Client: What chemical problem does this site pose?

Consultant: The target is a DNA-binding protein from Chloroflexota. The site spans helices and a loop crowded with glutamate, arginine, lysine and glutamine, so an antibody must accommodate both charges and many hydrogen-bonding groups, with little greasy surface to hold. Every structure here is modeled, and every verdict on binding is a prediction, not a measurement.

Client: Here is the target: MARKTKLMVRVEEQHQRPLEKLLPEMVNEMGLSATADELGLSKATLGYWLLKLGINVRRVALAPGETLEVKRIS

And the starting Fv, with heavy (HC) and light (LC) variable domains each numbered sequentially: VH: EVQLLESGGGLVQPGGSLRLSCAASGITDFKNLYMYWVRQAPGKGLEWIGSIAPGRLGKTYYADSAKGRFTISRDNSKNTLYLQMNSLRAEDTAVYYCARIEVTEDPVTYLWGQGTLVTVSS VL: DIQMTQSPSSLSASVGDRVTITCQASESIYYNLLAWYQQKPGKAPKLLIYRADTLDSGVPSRFSGSGSGTDFTLTISSLQPEDFATYYCQQSFSGDSGRWTFGGGTKVEIK

Here is the predicted structure of the unmutated complex.
């Protein structure tokens, strides 16, 4: 069943892709603020969409040259 | 008046390269548009080649027939879309169209260029 | 990959005839993001119908679109001389791939 608002549906139509694919790509490429701006959303609205869709955004601080290996835990 | 004009087509040998351009005129918001390449082989139907998203993302999407060989790019300062075609094959012979489709609220707007012919032949 | 099966591949008709062209998708089209185009020889495609059933601005009311999910129809209620052309359906949102797919086309010829 659809749980998406009318605005979410419109954004999917405009981009011709599911938000579950589109939003992680944009946030990973340009960050939360730029993604909200690009989609014409407030940061609060984007945050709500990410929460509603179960998209987890993690931020870590890394020293220069340090890397992070991401593993799925369940 | 909004227009799309393709250029850069011509005769090229198999394995060769060619860059097509699509100049957009009369558009004030070019940087905010999805742009598309579609081709049509002689006597055949329409085939989507790929797309480029607007904005900082600028993500590109390709048909399997183009992936790895073709590159879509844009220059927003010149209102121009590009298709770089490498490793060309005979089956790439077609008229290449650029297109813009706006599917926001009414009215929907679509615009196609006139096409440019690419012939891949020895 | 989604397949778009367009029928018939060609038809012959007279001015005034009712013409029906069908398009079937191998999987559901999201939000009925299906378009119909008209193309004349040597010209770029022209949009007729978007979102399955909505006429583009300036398209004559004799054109209509219907359908949802996987089955779509373009109807010309009374064929006019300028309607002899090739017609294509096109999907823009099915699955998660972002691919476009065109139907194989229907050539409408004078009888």
């Amino acid at each position: 069943m659809a749980r998406k608002t009318k605005l979410m549906v419109r954004v999917e139509e405009q981009h011709q892709r599911p938000l579950e694919k589109l939003l992680p790509e944009m946030v990973n490429e340009m960050g939360l603020s730029a993604t909200a701006d690009e989609l014409g959303l407030s940061k609060a609205t984007l945050g709500y969409w990410l929460l509603k869709l179960g998209i987890n955004v993690r931020r870590v601080a890394l020293a220069p040259g340090e890397t992070l290996e991401v593993k799925r835990i369940s | 008046e909004v227009q799309l004009l393709e250029s850069g087509g011509g005769l090229v040998q198999p394995g060769g390269s060619l860059r097509l351009s699509c100049a957009a005129s009369g558009i004030t918001d070019f940087k905010n548009l999805y742009m598309y390449w579609v081709r049509q082989a002689p006597g055949k139907g329409l085939e989507w080649i790929g797309s480029i998203a607007p904005g900082r993302l600028g993500k590109t999407y390709y048909a399997d027939s183009a992936k790895g060989r073709f590159t879509i790019s844009r220059d927003n300062s010149k209102n121009t879309l590009y298709l770089q075609m490498n490793s060309l094959r005979a089956e790439d012979t077609a008229v290449y169209y650029c297109a813009r489709i706006e599917v926001t609220e009414d009215p929907v707007t679509y615009l196609w260029g006139q096409g440019t012919l690419v012939t891949v032949s020895s | 990959d989604i397949q778009m099966t367009q029928s018939p591949s060609s038809l012959s008709a007279s001015v005034g005839d009712r013409v029906t062209i069908t398009c079937q998708a191998s999987e559901s089209i999201y939000y009925n993001l299906l378009a119909w185009y008209q193309q004349k020889p040597g010209k770029a495609p022209k949009l007729l119908i978007y979102r399955a059933d909505t006429l583009d601005s300036g398209v004559p009311s004799r054109f209509s679109g219907s359908g949802s999910g996987t089955d779509f129809t373009l109807t010309i209620s009374s064929l006019q001389p300028e309607d002899f052309a090739t017609y294509y359906c096109q999907q823009s949102f099915s699955g998660d791939s972002g691919r476009w797919t065109f139907g194989g086309g229907t050539k409408v010829e004078i009888k």

What happens with Y to R at LC position 31 and D to Q at LC position 96?

Consultant: The variant underperforms in silico. In the parent, our running best, LC Y31 lies against target V9, E12 and E13 and hydrogen-bonds to E12, while LC D96 forms a salt bridge with target K21. Removing the ring and the charge may cost two anchors, but the variant has no reliable placement to check.

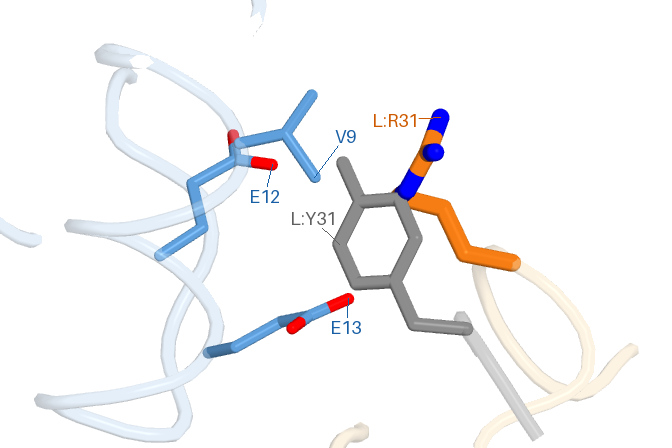
LC Y to R at position 31 near target V9, E12 and E13, with the old side chain gray, the new orange and target residues blue. Only one of the repeated predictions is pictured each time, with dashes for its possible hydrogen bonds; the text follows the consensus of the predictions, so the two can differ.

Client: L to R at HC position 57, with G to D at LC position 95?

Consultant: Predicted affinity is about unchanged, so the parent stays. HC L57 rests against target M26, E29 and M30. Arginine keeps the methionine contacts and forms salt bridges with E25 and E29, but nears the like-charged R17. LC D95 only grazes the target, and other contacts come and go. The benefits and costs may cancel.

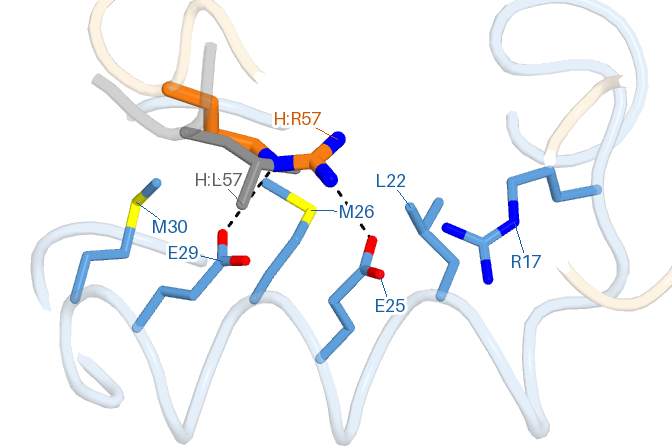
HC L to R at position 57, with target R17, E25, M26, E29 and M30.

Client: L to Y at HC position 57, with Y to W at LC position 31?

Consultant: That is a predicted loss. Both swaps add bulk at existing contacts, and tryptophan lacks the hydroxyl that LC Y31 can offer target E12. Poorer fit is plausible, though the variant's position is too uncertain to tell.

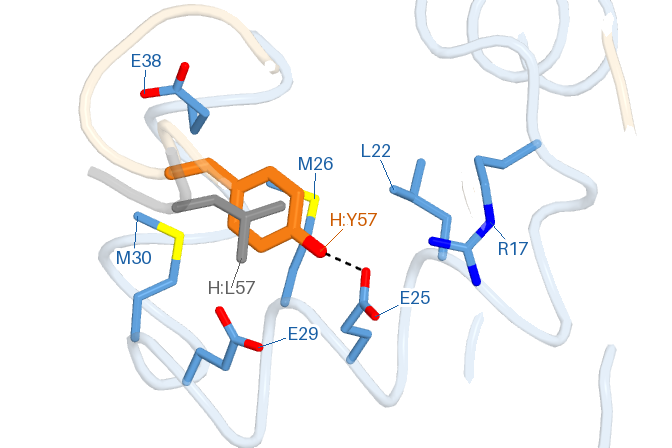
HC L to Y at position 57, with target M26, E29, M30 and E38.

Client: E to A at HC position 105, with S to R at LC position 97?

Consultant: Predicted affinity rises, and this variant becomes the parent. HC E105 gives up its salt bridge to target R10, and HC T104 now leans on that arginine. Neither new side chain touches the target consistently, so the contacts leave the gain largely unexplained.

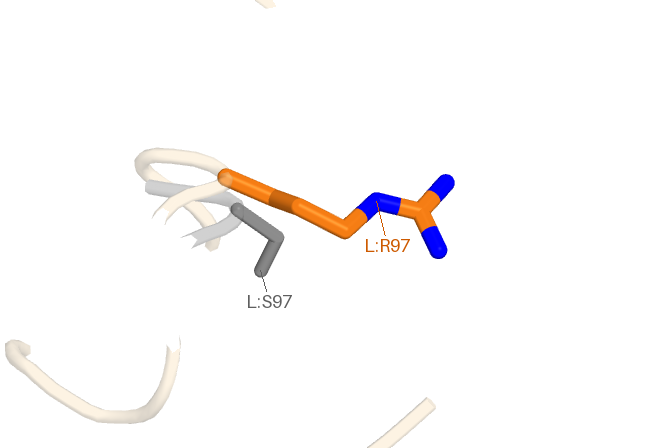
LC S to R at position 97, with no target residue close enough to draw.

Client: K to W at HC position 59, with W to H at LC position 100?

Consultant: The variant is predicted to bind far worse, and its placement is unresolved. HC K59 lies along target E25, and LC W100 hydrogen-bonds to target Q16. A bulky neutral ring may suit the glutamate poorly, and the smaller histidine may not reach the glutamine.

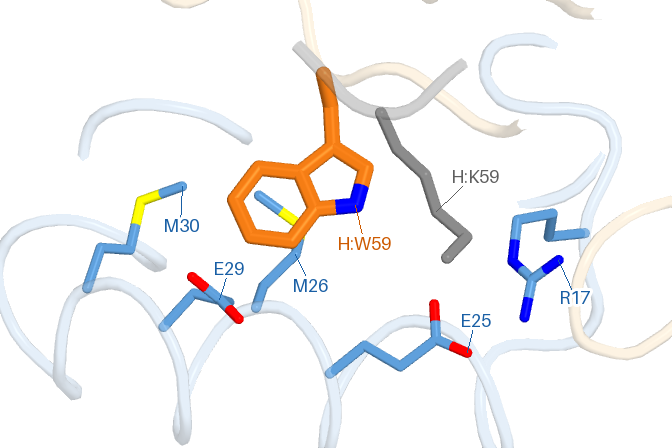
HC K to W at position 59, with target R17, E25 and E29.

Client: F to I at LC position 93, with S to N at LC position 94?

Consultant: A large predicted loss follows. The parent's LC F93 covers target E12, Q16, R17 and P18, whereas LC S94 has no lasting contact. Without a dependable model of the new complex, neither swap can be singled out.

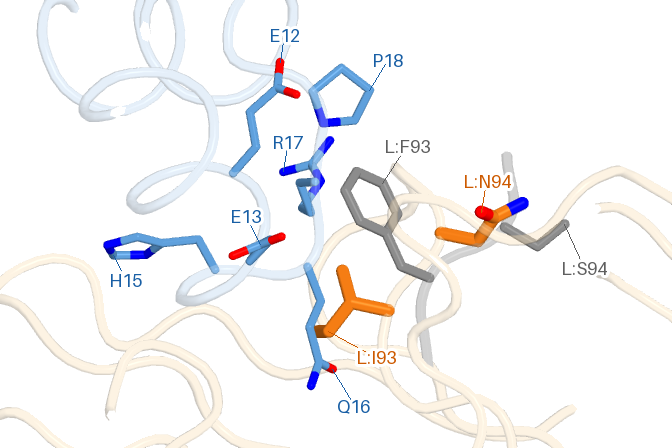
LC F to I at position 93 and S to N at position 94, laid onto the parent's pose by target E12, Q16, R17 and P18.

Client: D to E at HC position 106, with S to T at LC position 92?

Consultant: Predicted affinity falls sharply. HC D106 has no stable target contact, LC S92 just brushes target Q16, and the variant finds no convincing placement. The contacts do not explain this; even one extra carbon at each position might disturb the antibody's loops.

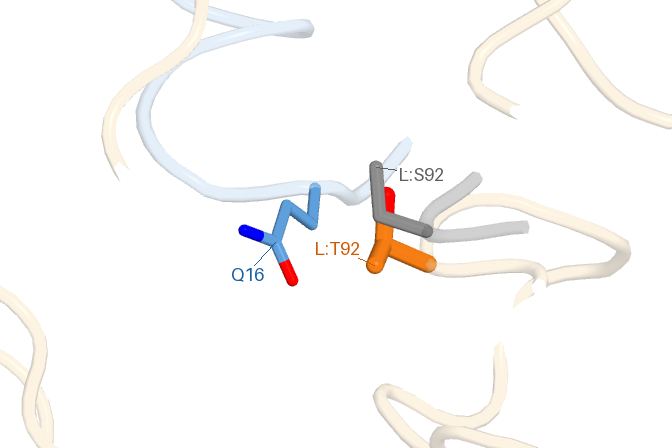
LC S to T at position 92, beside target Q16.

Client: K to W at HC position 59, with Y to S at LC position 31?

Consultant: This underperforms badly in silico, with no clear bound arrangement. Serine is probably too short to reproduce LC Y31's contacts with target V9, E12 and E13, and the lysine beside target E25 is gone again. Both positions look sensitive, although neither is changed alone.

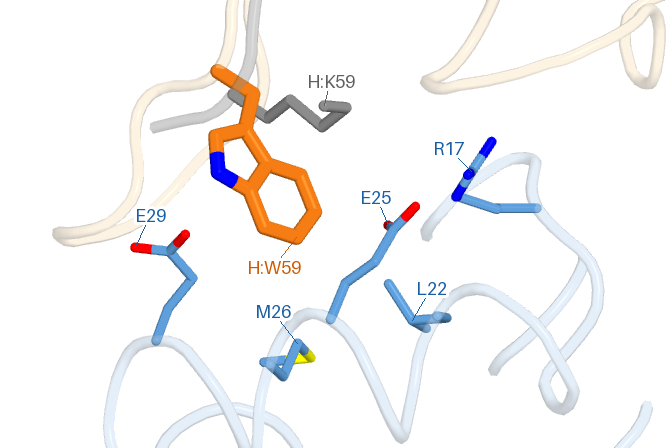
HC K to W at position 59, with target R17, E25, M26 and E29.

Client: S to T at LC position 92, with F to I at LC position 93?

Consultant: The variant is predicted to bind much worse. It sets two beta-branched residues side by side where the parent meets the target's Q16 to P18 loop. That could restrict the backbone, but the modeled position is too doubtful to confirm it.

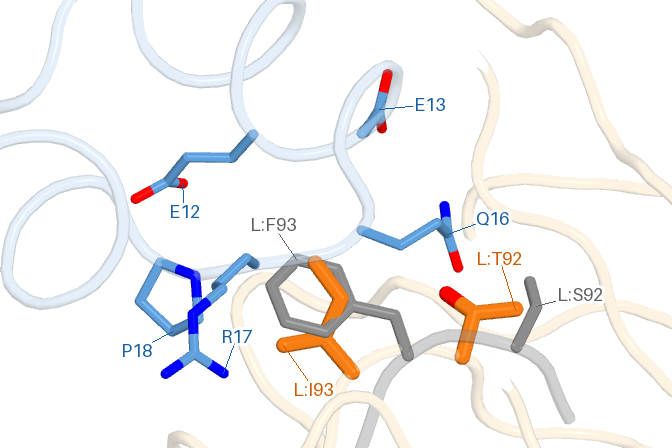
LC S to T at position 92 and F to I at position 93, with target E12, Q16, R17 and P18.

Client: Y to P at HC position 34, with F to V at LC position 93?

Consultant: That gives a large predicted gain and a new parent. HC Y34 hydrogen-bonds to target H15, whereas proline sits against Q14. LC V93 keeps the phenylalanine's contacts with target Q16, R17 and P18 but releases E12.

The antibody also shifts. HC S51 now hydrogen-bonds to target Q16, and HC A53 and P54 meet H15 and Q14, while hydrogen bonds from HC Y61 to R17 and LC Y31 to E12 disappear. The smaller side chains may permit a better seating. Since both variants with the similar isoleucine at LC 93 underperform, shrinking that residue is no recipe by itself.

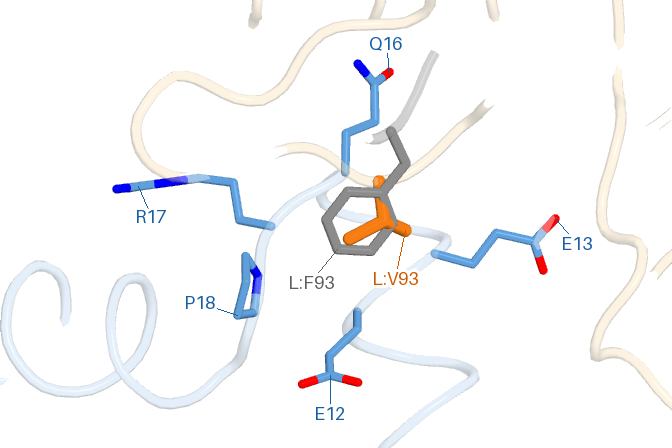
LC F to V at position 93, with target E12, Q16, R17 and P18.

Client: P to Y at HC position 34, with L to Y at LC position 33?

Consultant: Predicted affinity drops steeply, and no trustworthy placement emerges. HC P34 touches target Q14, while LC L33 now has no regular contact. The tyrosine that fits the original arrangement may crowd the shifted one, though the LC swap could also be responsible.

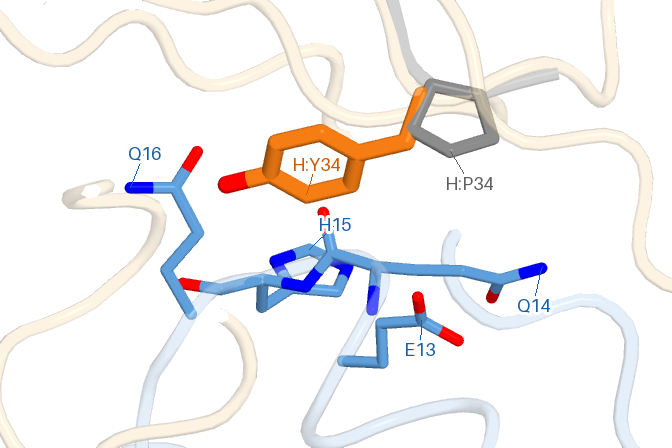
HC P to Y at position 34, laid onto the parent's pose by target Q14, H15 and Q16.

Client: G to P at LC position 98, with R to I at LC position 99?

Consultant: The variant is predicted to bind worse. LC G98's backbone hydrogen bond to target Q16 gives way to a proline contact with R17, and LC 99 loses its faint touch on Q16. The antibody moves, and HC Y36 replaces HC S51 in bonding to Q16. Proline is rigid and lacks a backbone NH, which may unsettle this network.

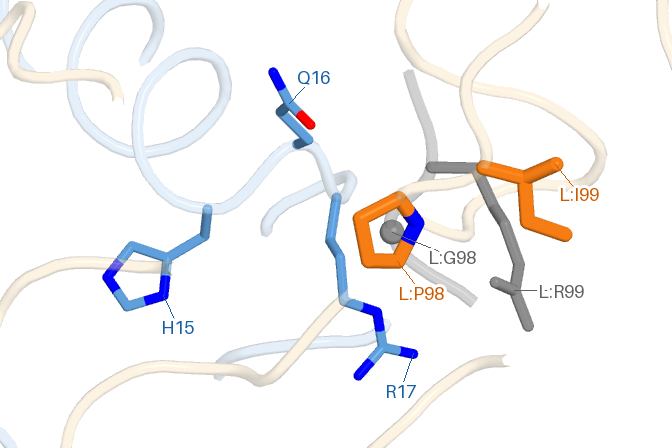
LC G to P at position 98 and R to I at position 99, with target H15, Q16 and R17.

Client: G to D at HC position 58, with R to F at LC position 99?

Consultant: This is a heavy predicted loss. HC G58 hydrogen-bonds through its backbone to target E38; aspartate merely skims it and presumably repels it. LC F99 makes fuller contact with target Q16 than arginine does, but HC Y61 no longer lies against target R17.

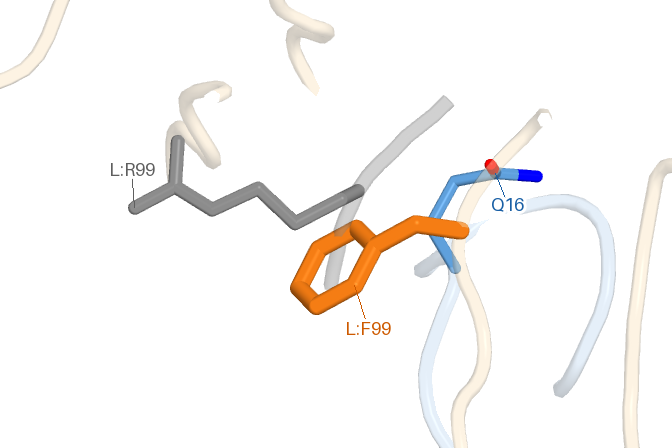
LC R to F at position 99, beside target Q16.

Client: Y to D at LC position 30, with L to I at LC position 33?

Consultant: Predicted affinity falls a long way. LC Y30 hydrogen-bonds to target K4 and E12 and rests on E12 and P18. The short aspartate keeps none of that, and LC S94's backbone bond to target Q16 also goes. LC 33 stays out of steady contact, so losing the tyrosine is the likelier cause.

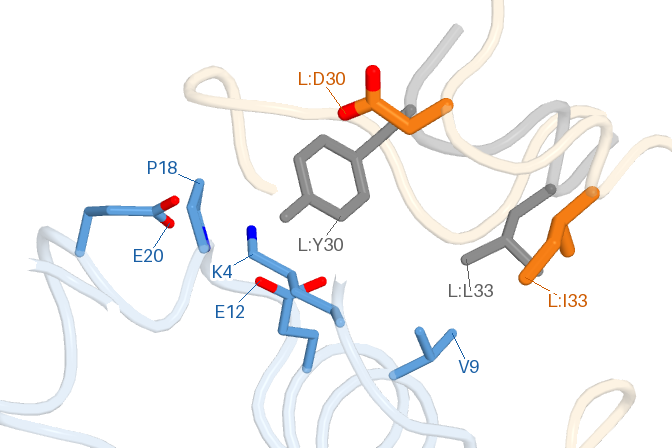
LC Y to D at position 30 and L to I at position 33, with target K4, E12 and P18.

Client: G to N at HC position 55, with Y to K at LC position 30?

Consultant: It strongly underperforms in silico, and its placement is uncertain. Lysine might complement target E12 but repel K4, whereas tyrosine's neutral hydroxyl can serve both. HC G55 only grazes target E38, though replacing a loop glycine could matter too.

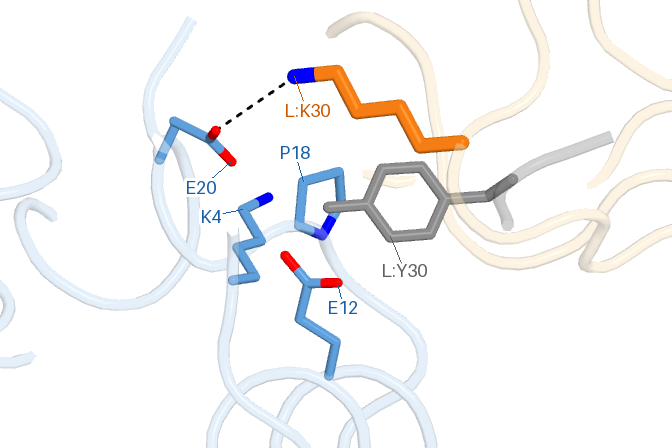
LC Y to K at position 30, with target K4, E12, P18 and E20.

Client: G to R at LC position 95, with W to Q at LC position 100?

Consultant: The predicted loss is large. LC 95 remains peripheral, and LC Q100 touches target Q16 as tryptophan does. Yet LC V93 and S94 both lose their contacts with Q16, suggesting a disturbed loop that new contacts with target K4 and E13 do not offset.

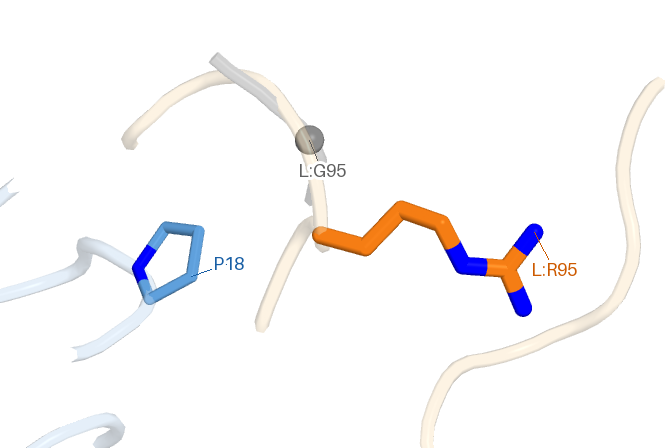
LC G to R at position 95 near target P18, with the parent laid onto the new pose.

Client: Which design is best overall?

Consultant: The one carrying HC P34 and A105 with LC V93 and R97. It is predicted to bind far better than the start, with moderate confidence in the interface: VH: EVQLLESGGGLVQPGGSLRLSCAASGITDFKNLPMYWVRQAPGKGLEWIGSIAPGRLGKTYYADSAKGRFTISRDNSKNTLYLQMNSLRAEDTAVYYCARIEVTADPVTYLWGQGTLVTVSS VL: DIQMTQSPSSLSASVGDRVTITCQASESIYYNLLAWYQQKPGKAPKLLIYRADTLDSGVPSRFSGSGSGTDFTLTISSLQPEDFATYYCQQSVSGDRGRWTFGGGTKVEIK

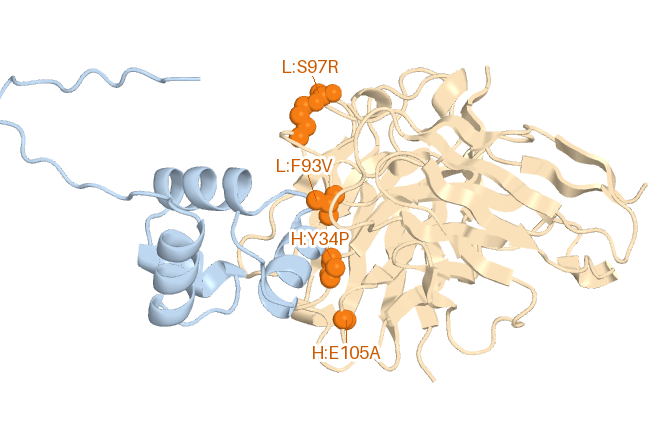
The whole final complex, with the target pale blue, the binder pale orange and changed side chains as orange spheres.

Client: What does this target want from a binder?

Consultant: The predictions favor a close fit around target Q14 to P18, with compact HC P34 and LC V93 together. Target Q16 takes hydrogen bonds from HC S51 and the backbones of LC S94 and G98, with LC W100 alongside.

They also favor tyrosines: LC Y30 at target K4, E12 and P18, LC Y31 at K4 and V9, and HC Y61 at H15 and R17. Acidic HC E102 and LC D96 pair with target R10 and K21, HC V103 and T104 hydrogen-bond to E13, and the backbone of HC 56 to 58 holds E38.

The predictions discourage charge at LC 30, acid facing target E38, bulky rings at HC 59 and changes that disturb the loop around Q16. Extra salt bridges bring no assured gain. Because the swaps come in pairs, each single-position preference remains an inference.